# Binder edits across a hemerythrin-like domain: charge, size and fit along two helices

The target was a hemerythrin-like domain-containing protein from Streptosporangiales: MTDGQRLVAWGDELVKLHDGFRRDLAALRESRLEAADLRTHCLAFCDALHLHHEGEDGALFPHLGTEHPELAAALARLRAEHQVVARLMNEIRTCLAAGDGVRAELDRLATELEAHLDYEEEQLVPILNRMRTLPEGV

The starting design was a 77-residue minibinder: SRRRRERFKKAVGDLKFQARMERLVEDVIEALRENGAPRMSPEEREELAARLVRERAPGDISIEIARRMTRIVLFRQ

Predicted structure:
Amino acid sequence: MTDGQRLVAWGDELVKLHDGFRRDLAALRESRLEAADLRTHCLAFCDALHLHHEGEDGALFPHLGTEHPELAAALARLRAEHQVVARLMNEIRTCLAAGDGVRAELDRLATELEAHLDYEEEQLVPILNRMRTLPEGV
Amino acid sequence: SRRRRERFKKAVGDLKFQARMERLVEDVIEALRENGAPRMSPEEREELAARLVRERAPGDISIEIARRMTRIVLFRQ
């Protein structure tokens, strides 16, 4: 039996969010959706992933860089990988706007995103899990 | 310091928001299943999903975010 309150382990929360992106991208790659439905879901996925990376680049990574100078190289690589992912998502948006298929582009995104998420979790989750807070406190 | 605490709150605030939206999507998917969504027309399912997202989302969530959450619900279902 637990002690009655649970701390928020922010690394575990990051992994849960990342697993959602992994699941959604895999489903997009395997879908047999009509073109209009595929476009709608691909754009929603790309928008959600973009927002996630914006939050990391704008707030989480700056905080981690200040509190953990030893992460400087890892954070720089992660920011560079966000640019690669953003470029791939823009290629997907361009293909969808032209009415073209996106299978090759989704496969390239999956390869890059899976490696990116694995590296980010390897580097950040242990430190994020030391940032434990009660749910109502931060 | 006050500045450090404010930076920390911002850093985890995005994670909190995203985690809450993920839970909302999961909750709506389960509610759809409980209401017999597989037997509904696509249009009925979309309308119900949108209503459930609106009912369960925080009151200050934007229309654009609510629409995106509805699309994600329908895709994952």

The structures and binding changes reported here are a computational model's predictions, not laboratory observations.

## The target site

Hemerythrin-like domains are typically helical bundles that bind metal. The site lay mostly on the target's helices, with a short loop, Met131 to Thr133, at one edge. It mixed hydrophobic residues (Trp10, Leu17, Leu28, Leu51, Leu60) with acidic ones (Asp24, Asp47, Glu67) and the basic Arg23.

The starting binder used its helices 1 and 3. On helix 1, Arg4 and Arg7 paired with the target's Glu67, Phe8 sat against His63 and the loop, and Leu15 lay on Trp10. On helix 3, Phe75 entered a pocket formed by the target's Asp24, Ala27, Leu28, Leu33 and His41, while Arg76 formed a salt bridge with Asp24. This design was the first template, and each round was compared with the template of its time.

## Helix 3 and the hydrophobic pocket

Round 1 combined two edits, aspartate 14 to leucine on helix 1 and arginine 68 to tryptophan on helix 3. Asp14 had rested on the target's Gly55, and Arg68 on Ala44 and Asp47. The double variant's engagement with the target likely faded sharply, so the template stayed. The model could no longer place the binder with confidence. Losing a positive charge beside Asp47 may have contributed, but the two edits cannot be separated.

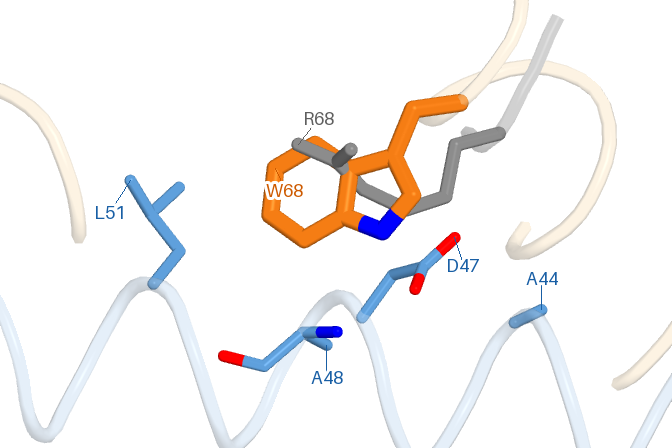
Close-up of arginine 68 to tryptophan, with the old side chain in gray, the new one in orange and the target's Ala44, Asp47, Ala48 and Leu51 in blue. Only one of the repeated predictions is pictured each time, with dashes for its possible hydrogen bonds; the text counts only contacts that most of the models share.

Round 2 changed phenylalanine 75 to arginine, at the residue filling the target's pocket. Given this edit, the binder would be expected to bind the target much worse, and the template was kept. No reliable placement emerged. A likely reason is that a charged side chain suits a pocket lined by Ala27, Leu28 and Leu33 poorly.

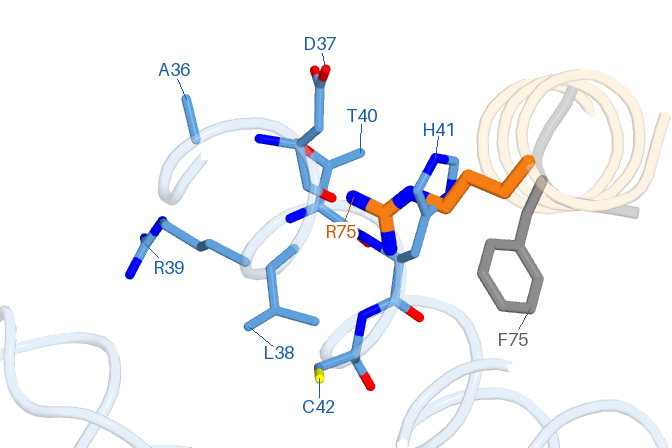
Close-up of phenylalanine 75 to arginine, laid onto the earlier design's pose, with the target's Ala36 to Cys42 drawn.

Round 3 tried phenylalanine 75 to alanine, again replacing the ring held by Asp24, Ala27, Leu28, Leu33 and His41 of the target. As a variant of the template, it was a far weaker predicted binder of the target and was not adopted. The predicted complex again lost its definition. Alanine is hydrophobic but small, so it probably left much of the pocket empty.

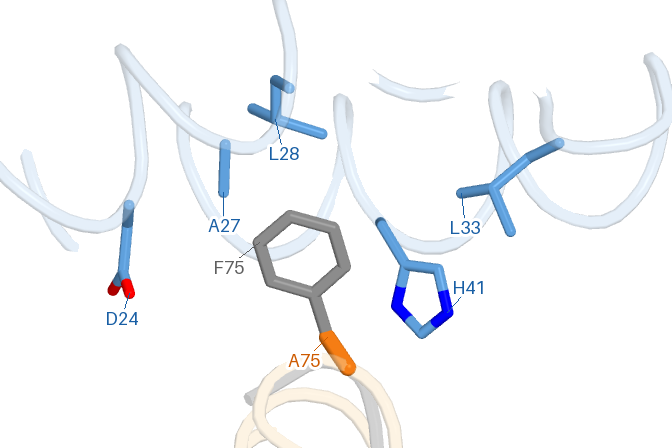
Close-up of phenylalanine 75 to alanine, laid onto the earlier design's pose, with the target's Asp24, Ala27, Leu28, Leu33 and His41 drawn.

## The pocket and its charged rim

Round 4 changed arginine 20 to glutamate on helix 1, where the arginine had no steady contact with the target. In our computational screen, this edit was predicted to strengthen binding, and it became the new template. Glu20 made no steady contact either. Nearby, the binder's Glu22 exchanged its salt bridge with the target's Arg23 for packing on Leu17, and Arg68 gained Ala48. These contacts do not clearly explain the gain.

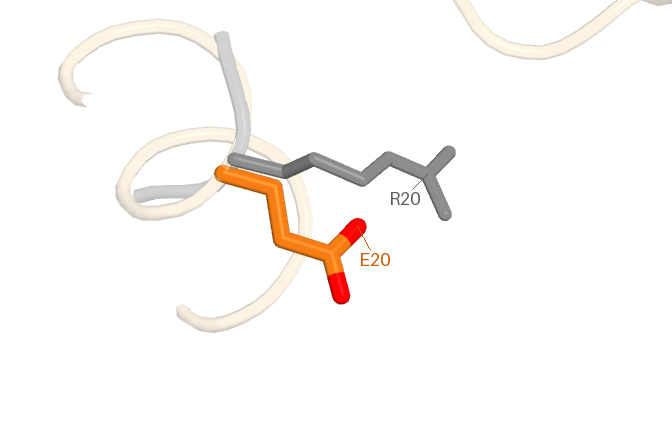
Close-up of arginine 20 to glutamate, with no target residue close enough to be drawn.

Round 5 paired arginine 71 to glutamine with phenylalanine 75 to leucine, both on helix 3. Arg71 had packed on the target's Thr40 and Ala44, and Phe75 still filled the pocket. The double variant's engagement with the target likely intensified, and both edits were carried forward. Gln71 kept its two neighbors, and its backbone gained a hydrogen bond to His41. Leu75 kept every pocket contact except Leu33. Leucine probably retained enough hydrophobic bulk for the pocket, though the pair must share the credit.

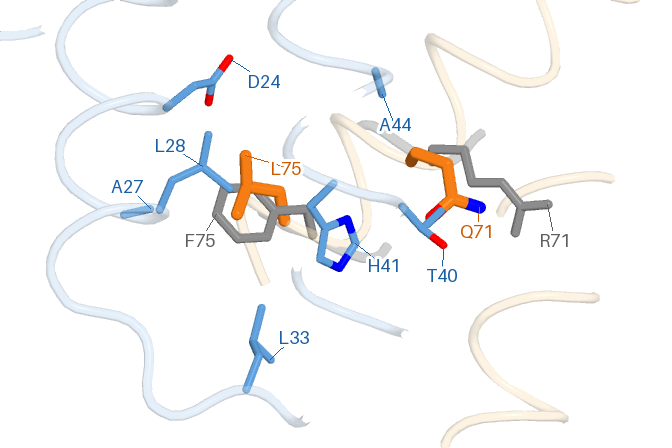
Close-up of phenylalanine 75 to leucine and arginine 71 to glutamine, with the target's Asp24, Ala27, Leu28, Leu33, Thr40, His41 and Ala44 drawn.

Round 6 changed glutamate 26 to phenylalanine on helix 1, where the glutamate formed a salt bridge with the target's Arg23. If given this edit, the binder would likely bind the target worse, so the template was unchanged. Phe26 found no steady contact. The likely cost was an acidic partner for Arg23, which an uncharged ring cannot replace.

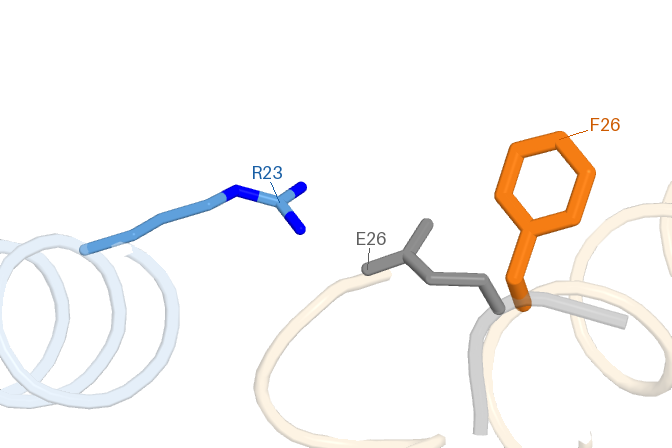
Close-up of glutamate 26 to phenylalanine, with the target's Arg23 drawn.

Round 7 changed valine 25 to lysine, next to Glu26 on helix 1. The valine had no steady contact with the target. As a variant of the template, this was a stronger predicted binder of the target, and it became the template. Lys25 packed on Asp24 and formed a salt bridge with it, so opposite charges offer a plausible reason. Elsewhere, the binder's Glu22 regained its salt bridge with Arg23, and Arg68 formed one with Asp47.

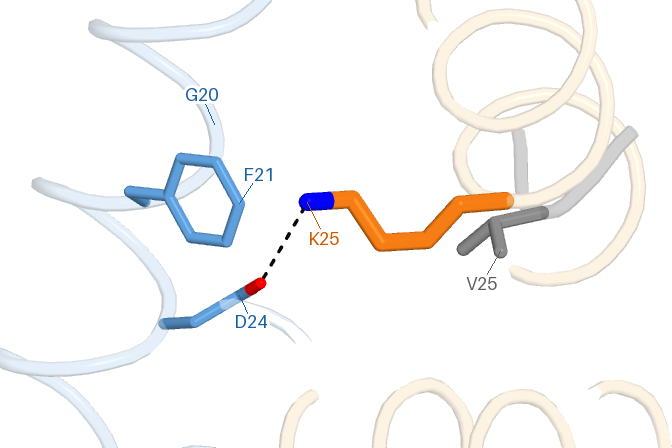
Close-up of valine 25 to lysine, with the target's Gly20, Phe21 and Asp24 drawn.

Round 8 changed arginine 76 to lysine near the end of helix 3. The arginine packed on the target's Arg23, despite their like charges, and formed a salt bridge with Asp24. In our computational screen, this edit was predicted to weaken binding greatly, and the template stood. Lys76 kept the salt bridge but lost the packing on Arg23. The larger, flatter end of arginine may suit this spot better, although so small a local change hardly accounts for the size of the drop.

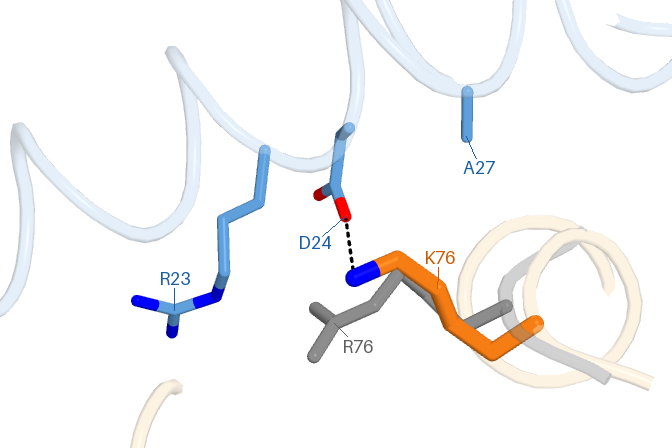
Close-up of arginine 76 to lysine, with the target's Arg23, Asp24 and Ala27 drawn.

## From Thr66 to Leu51

Round 9 changed arginine 7 to phenylalanine on helix 1. In the current template, the arginine packed on the target's Thr66. The variant's engagement with the target likely collapsed, and the edit was dropped. The model offered no trustworthy arrangement of the two proteins. One possible reason is the loss of positive charge close to the target's acidic Glu67.

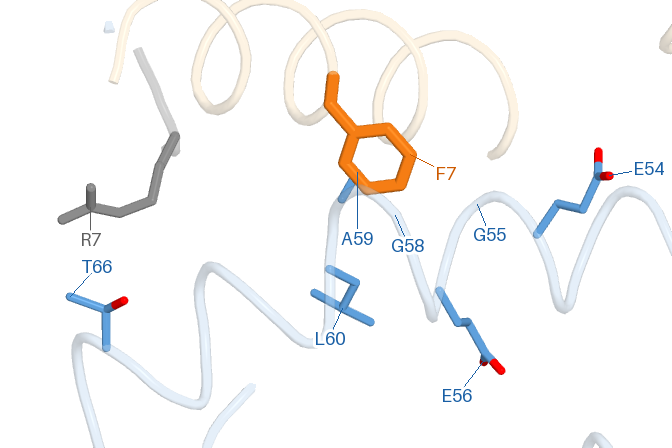
Close-up of arginine 7 to phenylalanine, laid onto the earlier design's pose, with the target's Glu54, Gly55, Glu56, Gly58, Ala59, Leu60 and Thr66 drawn.

Round 10 changed phenylalanine 17 to tyrosine on helix 1, where the ring only grazed the target's Leu51. Given this edit, the binder would be expected to bind the target about equally well, so the template was retained. Tyr17 made the same marginal contact. An added hydroxyl probably matters little where the side chain has so slight a role.

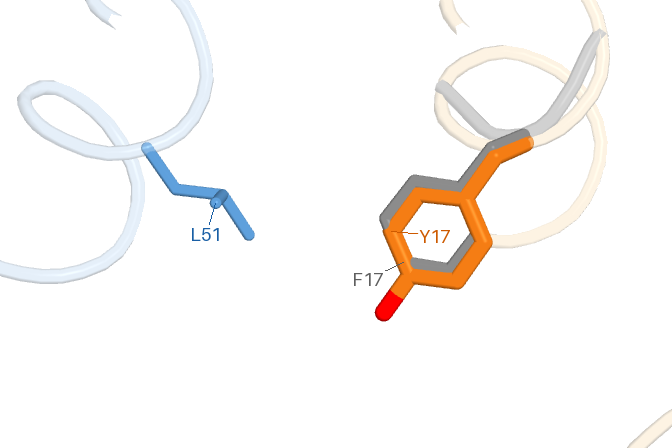
Close-up of phenylalanine 17 to tyrosine, with the target's Leu51 drawn.

Round 11 changed isoleucine 65 to valine on helix 3, where the isoleucine packed on the same Leu51. As a variant of the template, it was a predicted binder of about equal strength and did not replace it. The shorter Val65 lost steady contact with Leu51, which suggests that this contact contributed little.

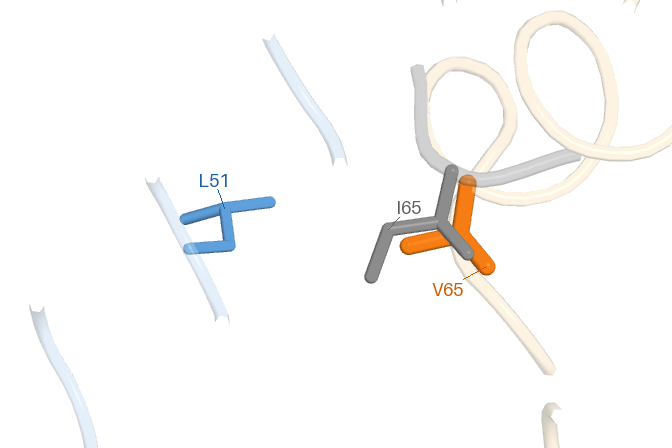
Close-up of isoleucine 65 to valine, with the target's Leu51 drawn.

Round 12 joined valine 12 to threonine on helix 1 with isoleucine 72 to leucine on helix 3. Val12 had packed on the target's Thr133, and Ile72 on Ala44. In our computational screen, the pair was predicted to weaken binding severely, and neither edit was kept. The binder's position became uncertain. Threonine is more polar than valine, while leucine differs from isoleucine mainly in shape, but the round cannot show which edit did the harm.

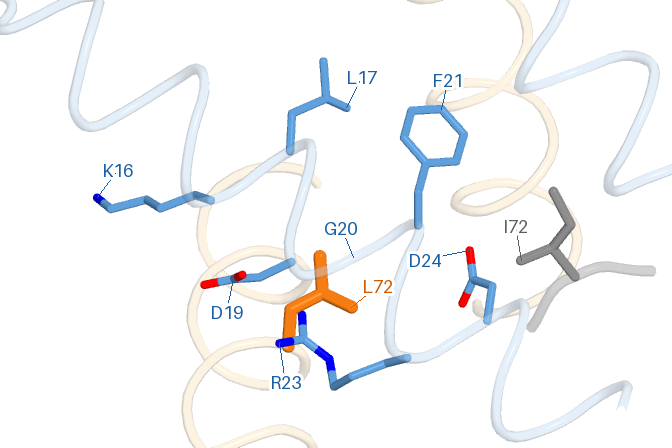
Close-up of isoleucine 72 to leucine, laid onto the earlier design's pose, with the target's Lys16, Leu17, Asp19, Gly20, Phe21, Arg23 and Asp24 drawn.

## The helix 1 face: His63, Leu60 and Gly55

Round 13 combined phenylalanine 8 to tyrosine with arginine 76 to valine. Phe8 had packed on the target's His63, Met131 and Thr133, and Arg76 had held Asp24 through a salt bridge. The double variant's engagement with the target likely faded, leaving the template in place. Tyr8 kept His63 and formed a hydrogen bond to the backbone of Leu134. Val76 still touched Asp24 but, being uncharged, could not keep the salt bridge. That loss is a plausible cause, though the edits were not tested apart.

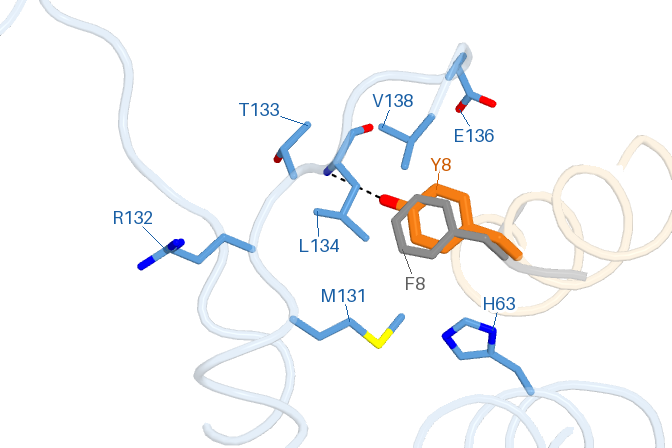
Close-up of phenylalanine 8 to tyrosine, with the target's His63, Met131, Arg132, Thr133, Leu134, Glu136 and Val138 drawn.

Round 14 changed leucine 15 to valine on helix 1, where the leucine packed on the target's Trp10 and Leu60. If given this edit, the binder would likely bind the target far worse, and it was rejected. Val15 still met both residues, so the contacts alone do not explain so large a loss. The smaller side chain may simply fill the space less well.

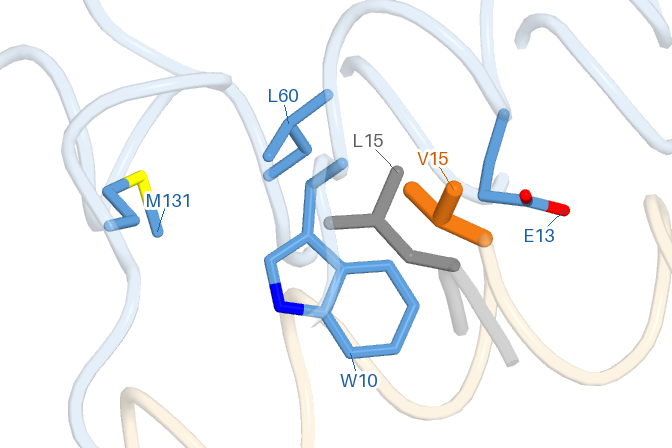
Close-up of leucine 15 to valine, with the target's Trp10, Glu13, Leu60 and Met131 drawn.

Round 15 changed lysine 10 to methionine. The lysine packed on the target's Ala59 and made a hydrogen bond to the backbone of Gly58. As a variant of the template, this was a predicted binder of similar strength, and the template remained. Met10 lost the hydrogen bond and only brushed Gly58 and Ala59, so the lysine's contacts were probably dispensable.

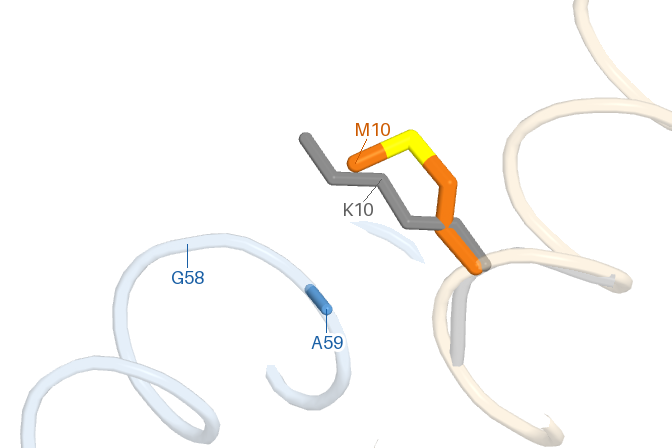
Close-up of lysine 10 to methionine, with the target's Gly58 and Ala59 drawn.

Round 16 changed aspartate 14 to glutamate, at the residue resting on the target's Gly55. In our computational screen, this edit was predicted to leave binding essentially unchanged, and the template was not replaced. Glu14 kept Gly55 and also reached Ala59. The charge was the same and the side chain only slightly longer, which fits the small effect.

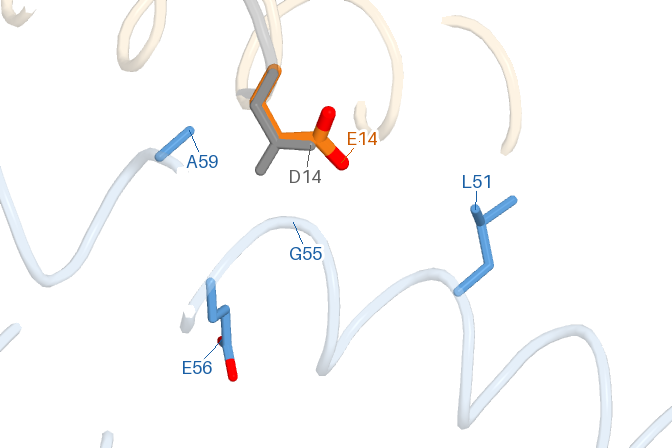
Close-up of aspartate 14 to glutamate, with the target's Leu51, Gly55, Glu56 and Ala59 drawn.

Round 17 changed lysine 9 to glutamate, reversing the charge at a position without steady target contact. The variant's engagement with the target likely dropped steeply, and the template held. The binder could not be positioned with confidence. With no steady contact to lose, the interface does not explain the result.

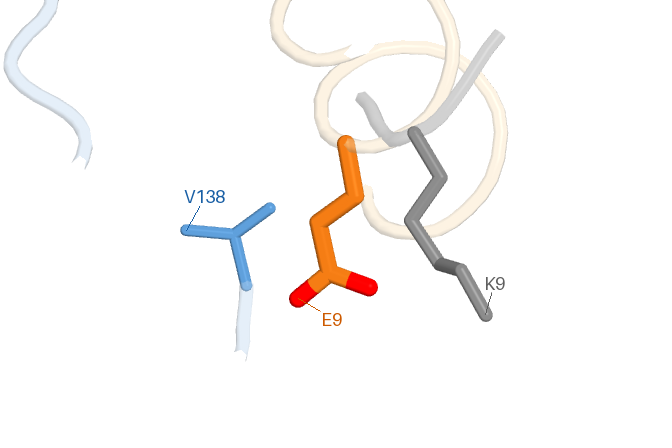
Close-up of lysine 9 to glutamate, laid onto the earlier design's pose, with the target's Val138 drawn.

Round 18 changed phenylalanine 8 to leucine, where the ring packed on the target's His63, Met131 and Thr133. Given this edit, the binder would be expected to bind the target no differently, and the template was unchanged. Leu8 kept His63 and touched Leu134 instead of the other two. Hydrophobic character may matter more here than an aromatic ring.

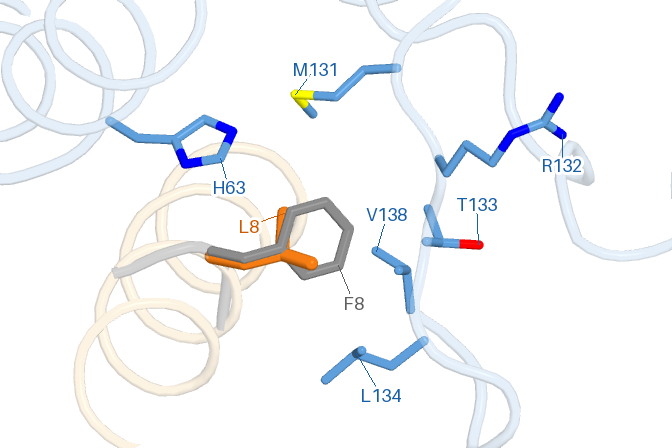
Close-up of phenylalanine 8 to leucine, with the target's His63, Met131, Arg132, Thr133, Leu134 and Val138 drawn.

The best design overall was therefore the template set in round 7. It carried glutamate 20, lysine 25, glutamine 71 and leucine 75, and was predicted to bind far better than the starting design: SRRRRERFKKAVGDLKFQAEMERLKEDVIEALRENGAPRMSPEEREELAARLVRERAPGDISIEIARRMTQIVLLRQ

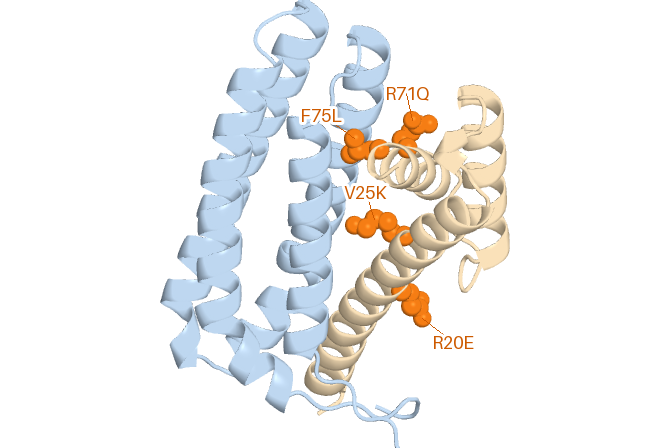
The whole final complex, with the target in pale blue, the binder in pale orange and the side chains that differ from the start as orange spheres.

## What this target asks of a binder

The predictions favor a hydrophobic side chain of good size at position 75, facing the target's Ala27, Leu28 and His41. Arginine and alanine both failed badly there. Leucine served well, but it arrived together with glutamine 71, so its own share of the gain is unknown.

Around that pocket, the predictions favor matched charges: lysine 25 against the target's Asp24, and glutamate 26 against Arg23. At position 76, arginine was favored over lysine, so charge alone was not enough. Valine there was tested only alongside another edit. Glutamate 20 also helped, for reasons the contacts do not show.

On helix 1, leucine 15 was strongly preferred to valine against Trp10 and Leu60, and arginine 7 to phenylalanine near Thr66. Lysine 9 is best not turned acidic, even though it has no steady contact. Position 8 accepted phenylalanine or leucine. Positions 10, 14, 17 and 65 tolerated the modest single edits tried there.

Some advice must stay tentative. Changing valine 12 and isoleucine 72 together was very costly, as was changing aspartate 14 to leucine together with arginine 68 to tryptophan, and neither pair was separated. Until they are, the predictions favor leaving valine 12, arginine 68 and isoleucine 72 in place, and avoiding leucine at position 14.